# Side-chain changes in a minibinder against a Bacillus ABM domain-containing protein

The target was an ABM domain-containing protein from Bacillus.

Target sequence: MFIVTKLIHIKYEYENELLYGLKQYYPSPGTNGCINIEFSHVHRTNDKAEYMIRLLWKTQQDYHTWLSQREGHVTLKHKIQGYILSSKSNATYVH

Starting binder sequence: NLVDLAKSRFKKMSGFLLKHASKQPKLGKRFNKLVKSFKTLIKKLKKVDDDDVDKLENIVDKAEDVYGDLEELREDFRKFKRSQ

Structure prediction before any mutation:
Amino acid sequence: MFIVTKLIHIKYEYENELLYGLKQYYPSPGTNGCINIEFSHVHRTNDKAEYMIRLLWKTQQDYHTWLSQREGHVTLKHKIQGYILSSKSNATYVH
Amino acid sequence: NLVDLAKSRFKKMSGFLLKHASKQPKLGKRFNKLVKSFKTLIKKLKKVDDDDVDKLENIVDKAEDVYGDLEELREDFRKFKRSQ
């Protein structure tokens, strides 16, 4: 199992729009080798919110295949990125 | 692997242009520029650690721009051929 973890800070006023957009952007669980997608609200300060997104993939290759073959969701990705103040990501294998 | 997937997609999208772009100097120059840009992205992608998700995604996003420019160039070439 291959896990991509993203920690994002978002503009507070766009929280719902961002979460909806991310659910449209990522594959549905059970497709493309995606096992699940977990959204966790971590912290809220001032006028921003912090979310952790965990993408669970059957294999790293499934993640790379999806990443390389995204069906031209460039417009959706640009819209989502407009709501993101900062982002940091890592990846881990789980046995 | 991600490098192999990106190369395969570029090859599929560039096949028509490879056969014809050398006969049209303006379109051929645009194609060569895209080939150079893609080769640079592949060199960068080979150097990125597989777990550096932020760098991987940035390079793949730039490759998506190259793929979009290839499709646009392919359409421009089809328009030119129809006007002949």
């Amino acid at each position: 199992m291959f896990i991509v973890t993203k920690l994002i800070h978002i503009k507070y006023e766009y929280e719902n729009e961002l979460l909806y957009g991310l659910k449209q952007y990522y594959p549905s669980p059970g497709t493309n080798g995606c096992i699940n997608i977990e959204f966790s609200h971590v912290h809220r300060t001032n006028d921003k919110a912090e979310y952790m997104i965990r993408l669970l993939w059957k294999t790293q290759q499934d993640y790379h295949t999806w990443l390389s073959q995204r069906e031209g969701h460039v417009t959706l990705k640009h819209k989502i990125q407009g709501y993101i103040l900062s982002s940091k990501s890592n990846a881990t294998y789980v046995h | 692997n991600l490098v192999d997937l990106a190369k395969s997609r570029f090859k599929k999208m560039s096949g028509f242009l490879l056969k014809h772009a050398s006969k049209q100097p303006k379109l051929g120059k645009r194609f060569n520029k895209l080939v150079k840009s893609f080769k640079t992205l592949i060199k960068k992608l080979k150097k990125v650690d597989d777990d550096d998700v932020d760098k991987l995604e940035n390079i793949v996003d730039k490759a998506e721009d190259v793929y979009g420019d290839l499709e646009e160039l392919r359409e421009d070439f089809r328009k030119f051929k129809r006007s002949q």

All structures and effects described here were predicted by computation, and none was verified by measurement.

## D54L

The first variant, with D54L in binder helix 3, was expected to be a far weaker binder than the starting design, which served as the template. D54 had rested against target K88 and S89, hydrogen bonding to both the backbone and the side chain of S89. Leucine's side chain cannot form such bonds, which may explain why the variant had no reliable placement on the target.

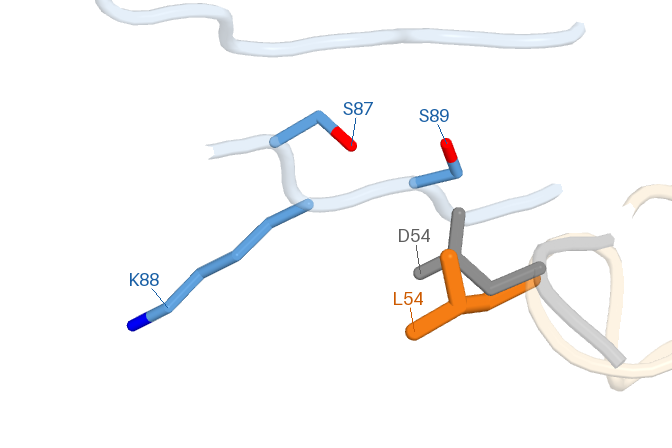
Binder change D54L, with the old side chain in gray, the new one in orange and target S87, K88 and S89 in blue. These views use one predicted model apiece and draw its polar contacts as dashes; the text goes by what most predictions agree on, which may be fewer bonds.

## R9Q

R9Q, in binder helix 1, was predicted to leave the stability of the complex about the same. The arginine had donated a hydrogen bond to the backbone of target S68, whereas glutamine only grazed target R70. That bond apparently contributed little, and the template kept R9.

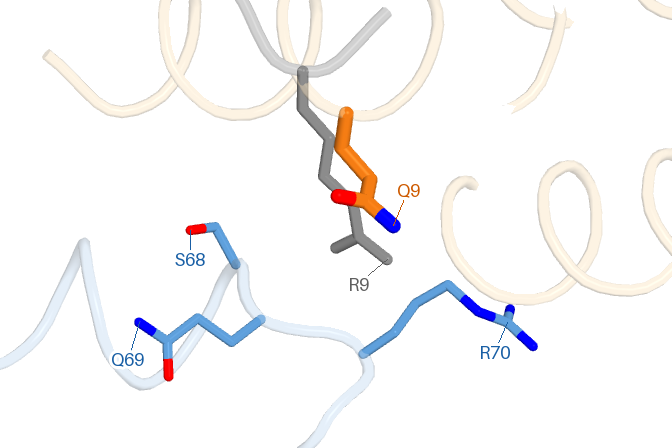
Binder change R9Q beside target S68, Q69 and R70.

## D54W

Placing tryptophan at binder position 54 was predicted to destabilize the complex severely. The aspartate's hydrogen bonds to target S89 were gone, and no dependable binding arrangement emerged. Together with the leucine result, this suggested that the target strand needed a small polar partner here and had little use for hydrophobic bulk.

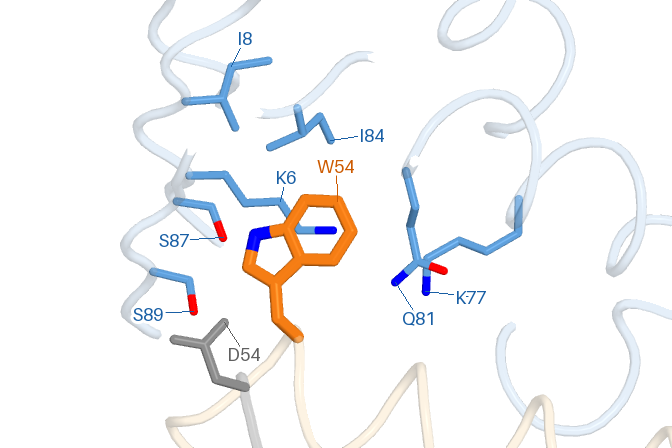
Binder change D54W with nearby target residues, including K6, I8, S87 and S89.

## G68A

With G68A in helix 3, the binder was expected to be neither stronger nor weaker. Alanine generally favors a helix more than glycine does, but neither residue kept contact with the target. The change was not retained.

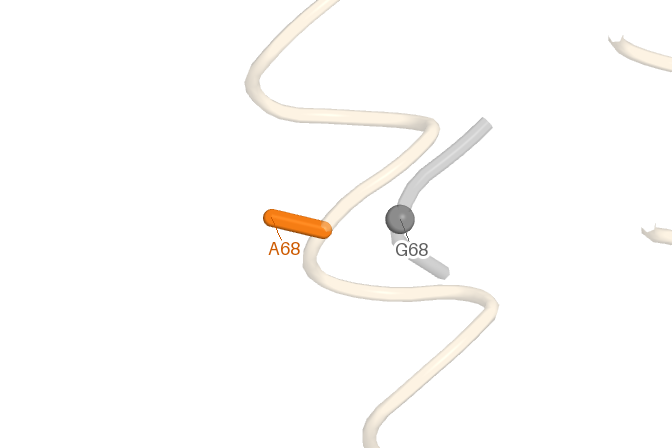
Binder change G68A, with no target residue close enough to be drawn.

## D51M

D51M, in the binder loop before helix 3, was predicted to stabilize the complex. Aspartate had only brushed target N90 and A91, while methionine lay against target F2, A91 and Y93. Its flexible, nonpolar side chain probably suited this partly aromatic strand surface better than a carboxylate, which is costly to remove from water.

Nearby, binder D50 gained contact with target H64, and binder V53 with target Y63. This variant became the template.

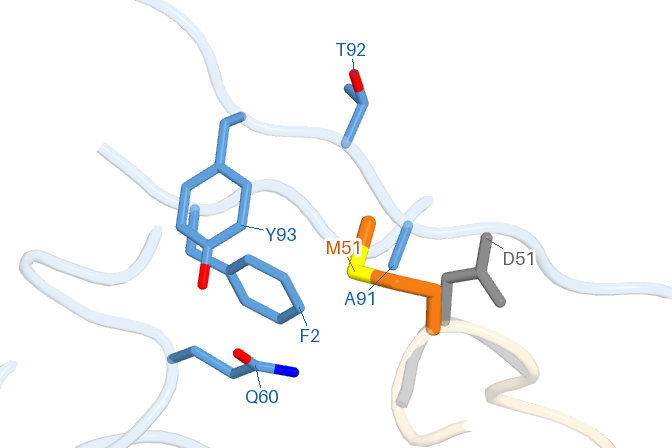
Binder change D51M among target F2, Q60, A91, T92 and Y93.

## L56F and E57I

Combining L56F and E57I in helix 3 gave what was expected to be a much weaker binder. Binder L56 had made only glancing contact with target Y63, H64 and L67. Binder E57 had been more involved, forming a salt bridge with target K6, hydrogen bonding to Y63 and leaning on Y63 and L67.

The variant could not be placed with confidence. Isoleucine lacks glutamate's polar groups, and phenylalanine may have crowded the target helix, but the two effects could not be separated.

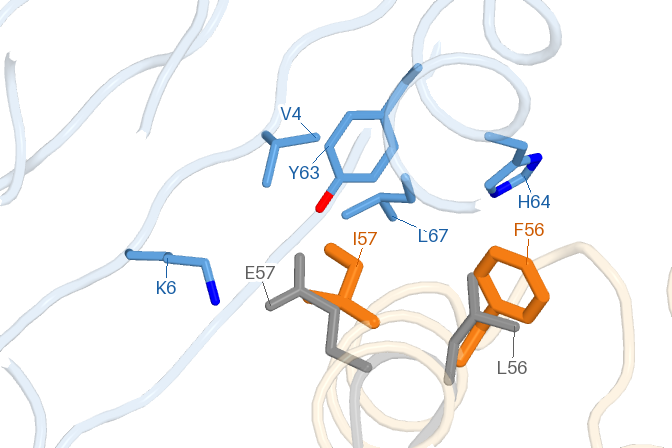
Binder changes L56F and E57I near target V4, K6, Y63, H64 and L67.

## D50L

The binder loop change D50L was predicted neither to stabilize nor to destabilize the complex. Leucine preserved both the contact with target H64 and the hydrogen bond to target Q60. That bond came from the binder's backbone, which probably explained why a very different side chain was tolerated. The template kept D50.

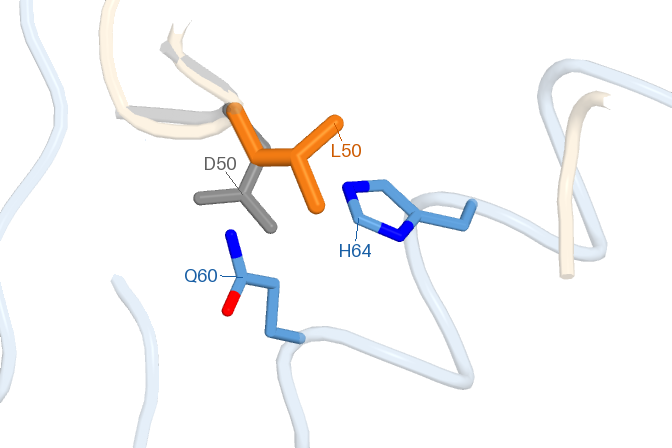
Binder change D50L beside target Q60 and H64.

## L5V and E57F

The next variant paired L5V in binder helix 1 with E57F in helix 3, and a large destabilization was predicted. L5 had touched target S68, and the shorter valine may have reached it less well. Phenylalanine could not reproduce the bonds from E57 to target K6 and Y63. With no trustworthy bound structure, neither change could be assigned the loss alone.

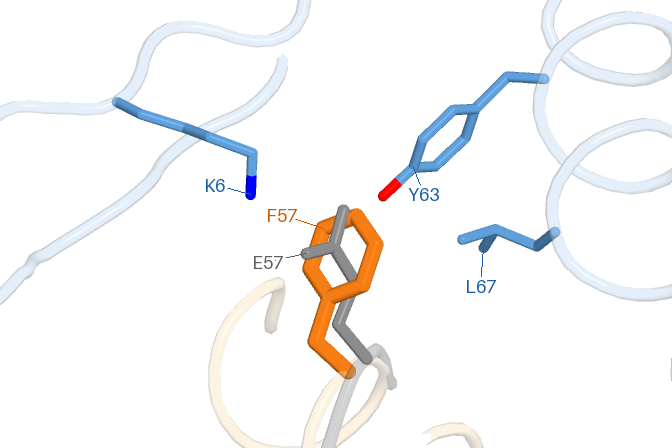
Binder change E57F, with the variant laid onto the template's pose, near target K6, Y63 and L67.

## D61E

Lengthening an acidic side chain in binder helix 3 through D61E left predicted stability essentially unchanged. Aspartate had formed a salt bridge with target R70 and touched K77. Glutamate stayed against K77 but traded the bridge for a hydrogen bond to target Q81. The exchange seemed roughly even and was not adopted.

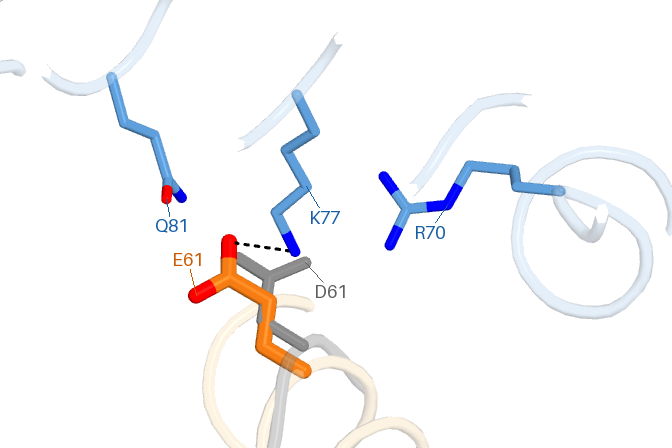
Binder change D61E with target R70, K77 and Q81.

## R9M and E57R

Together, R9M and E57R were expected to make the binder far weaker. In the template, R9 had bonded to the backbone of target S68 and touched target E71, while E57 had paired with target K6. No convincing pose was found for the variant. Reversing the charge beside a lysine was a plausible cause, especially as R9Q had been tolerated, although R9M was never examined alone.

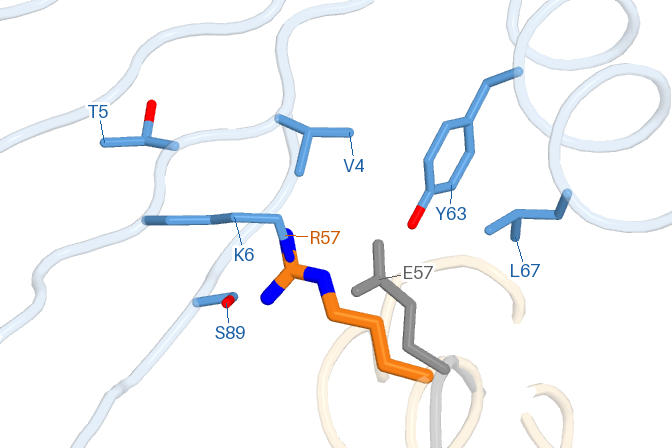
Binder change E57R, with the variant overlaid on the template's pose, near target residues including K6, Y63, L67 and S89.

## E57A

On its own, E57A was predicted to destabilize the complex. Alanine gave up the salt bridge to target K6 and the hydrogen bond to target Y63, and it scarcely reached target L67. Binder D50 also lost its contact with target H64. Because alanine is too small to cause crowding, the result suggested that the glutamate's own interactions mattered.

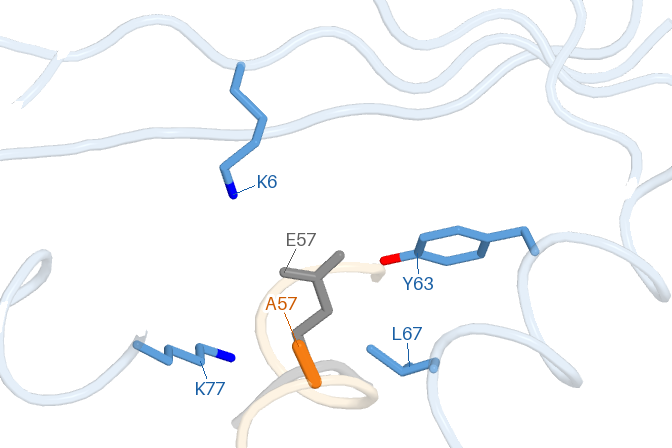
Binder change E57A with target K6, Y63, L67 and K77.

## D61N

The D61N variant was expected to bind about as strongly as the template. Asparagine replaced the salt bridge to target R70 with a hydrogen bond and remained against target K77. Meanwhile, binder E64 gained salt bridges to both of those residues, perhaps making up for the missing charge. D61 stayed in the template.

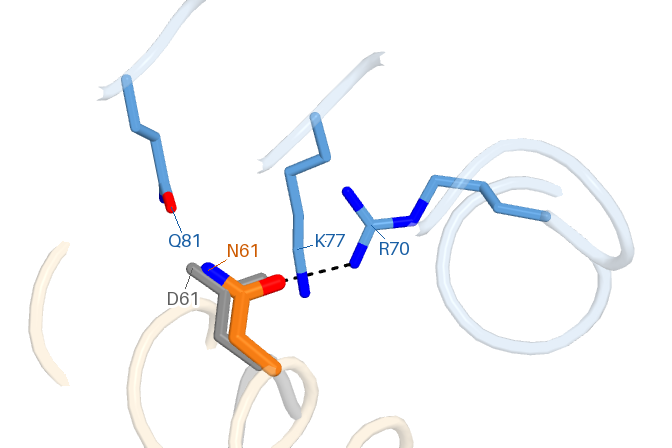
Binder change D61N beside target R70, K77 and Q81.

## D50Y and E57Q

Introducing D50Y and E57Q into the binder was predicted to destabilize the complex greatly, and the variant's position on the target was left uncertain. Glutamine resembles glutamate in shape but lacks the charge for a salt bridge with target K6. Binder position 50 had accepted leucine, yet a tyrosine ring might have fitted less well beside target Q60 and H64. Either change, or both, could have been responsible.

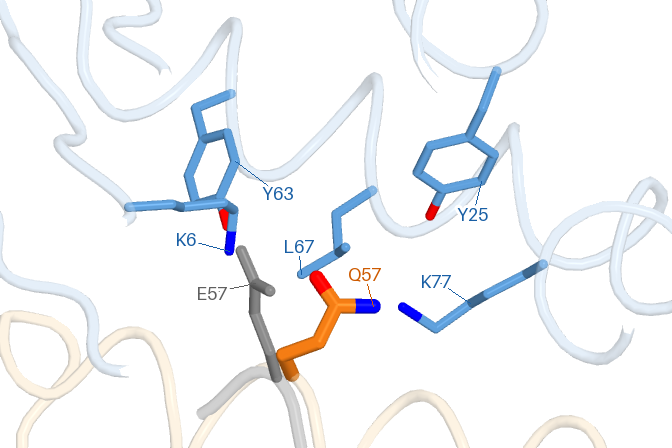
Binder change E57Q among target K6, Y25, Y63, L67 and K77.

## L2I and V60M

A variant carrying L2I in helix 1 and V60M in helix 3 was expected to be a stronger binder. In the template, L2 had contacted target H64, and isoleucine reached target L67 as well. Binder V60 had rested on L67, whereas methionine extended across target L67 and S68, and its backbone hydrogen bonded to target R70.

Fuller nonpolar coverage of the target helix probably helped, though the share of each change was unknown. Both joined D51M in the new template.

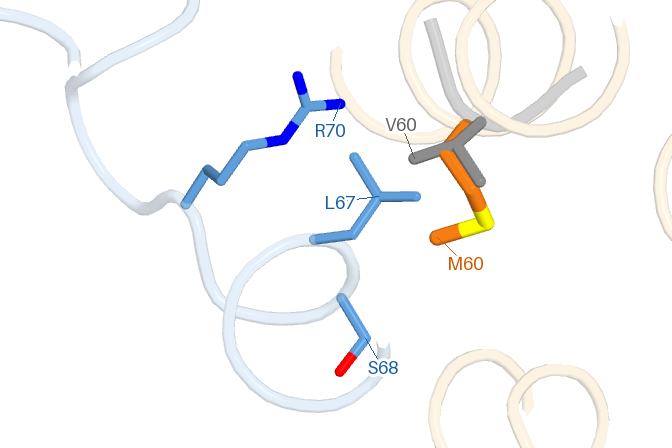
Binder change V60M with target L67, S68 and R70.

## G68A on the updated template

When G68A was made in this background, the predicted stability again held level. Binder A68 came just within reach of target V74, where glycine had made no lasting contact. So light a touch apparently added little, and glycine was kept.

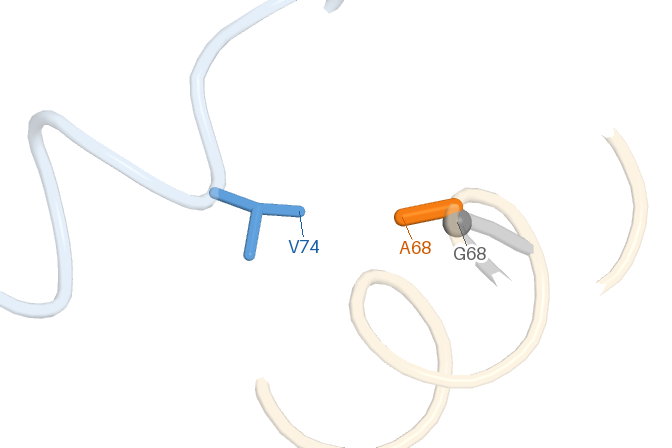
Binder change G68A near target V74.

## L18E

L18E, in helix 1, was expected to yield a binder of much the same strength. Neither leucine nor glutamate engaged the target consistently. A hydrogen bond between binder D65 and target H78 disappeared, for reasons the contacts did not reveal, and the change was left out.

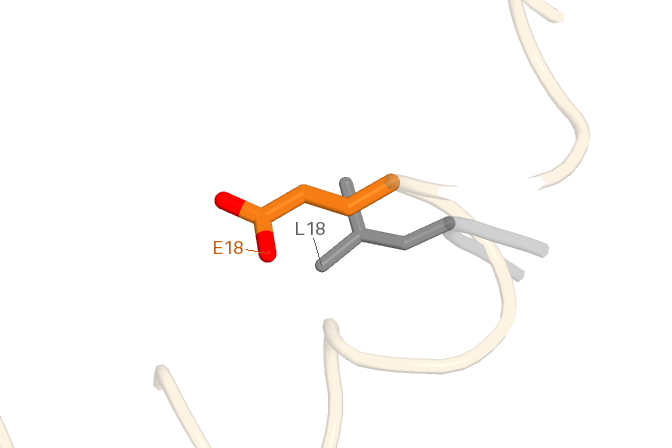
Binder change L18E, with no target residue near enough to be shown.

## The final design

The best design overall carried L2I, D51M and V60M. It was expected to be a far stronger binder than the starting design, and its interface was modelled with confidence.

Final binder sequence: NIVDLAKSRFKKMSGFLLKHASKQPKLGKRFNKLVKSFKTLIKKLKKVDDMDVDKLENIMDKAEDVYGDLEELREDFRKFKRSQ

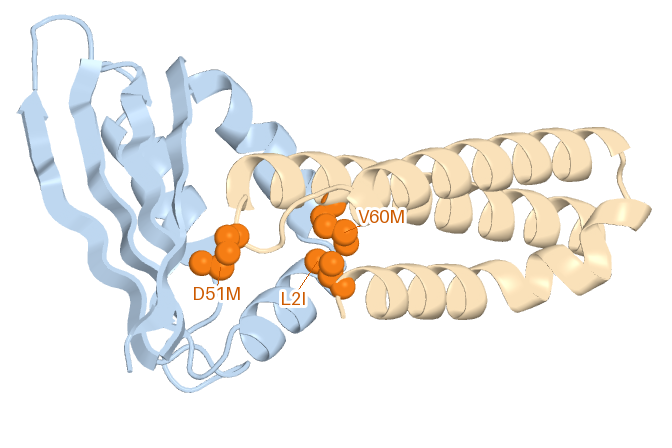
The whole final complex, with the target in pale blue, the binder in pale orange and the side chains that differ from the start as orange spheres.

## What the predictions favored

The predictions favored an interface carried by binder helix 3 and the preceding loop, with support from helix 1. Its key polar residues were an aspartate at binder position 54, hydrogen bonded to target S89, and a glutamate at 57, reaching target K6 and Y63.

Around these, nonpolar side chains were preferred. Methionine at binder position 51 covered target F2, A91 and Y93, while the binder pair I2 and M60 covered target H64, L67 and S68. Binder V53 sat against target V4 and Y63 but was never varied. Binder positions 9, 18, 50, 61 and 68 tolerated the single changes tried, without clear gain.

The changes to avoid were larger hydrophobic residues at binder position 54 and replacement of E57. Every variant lacking that glutamate was predicted to bind more weakly, although only alanine was tried there alone.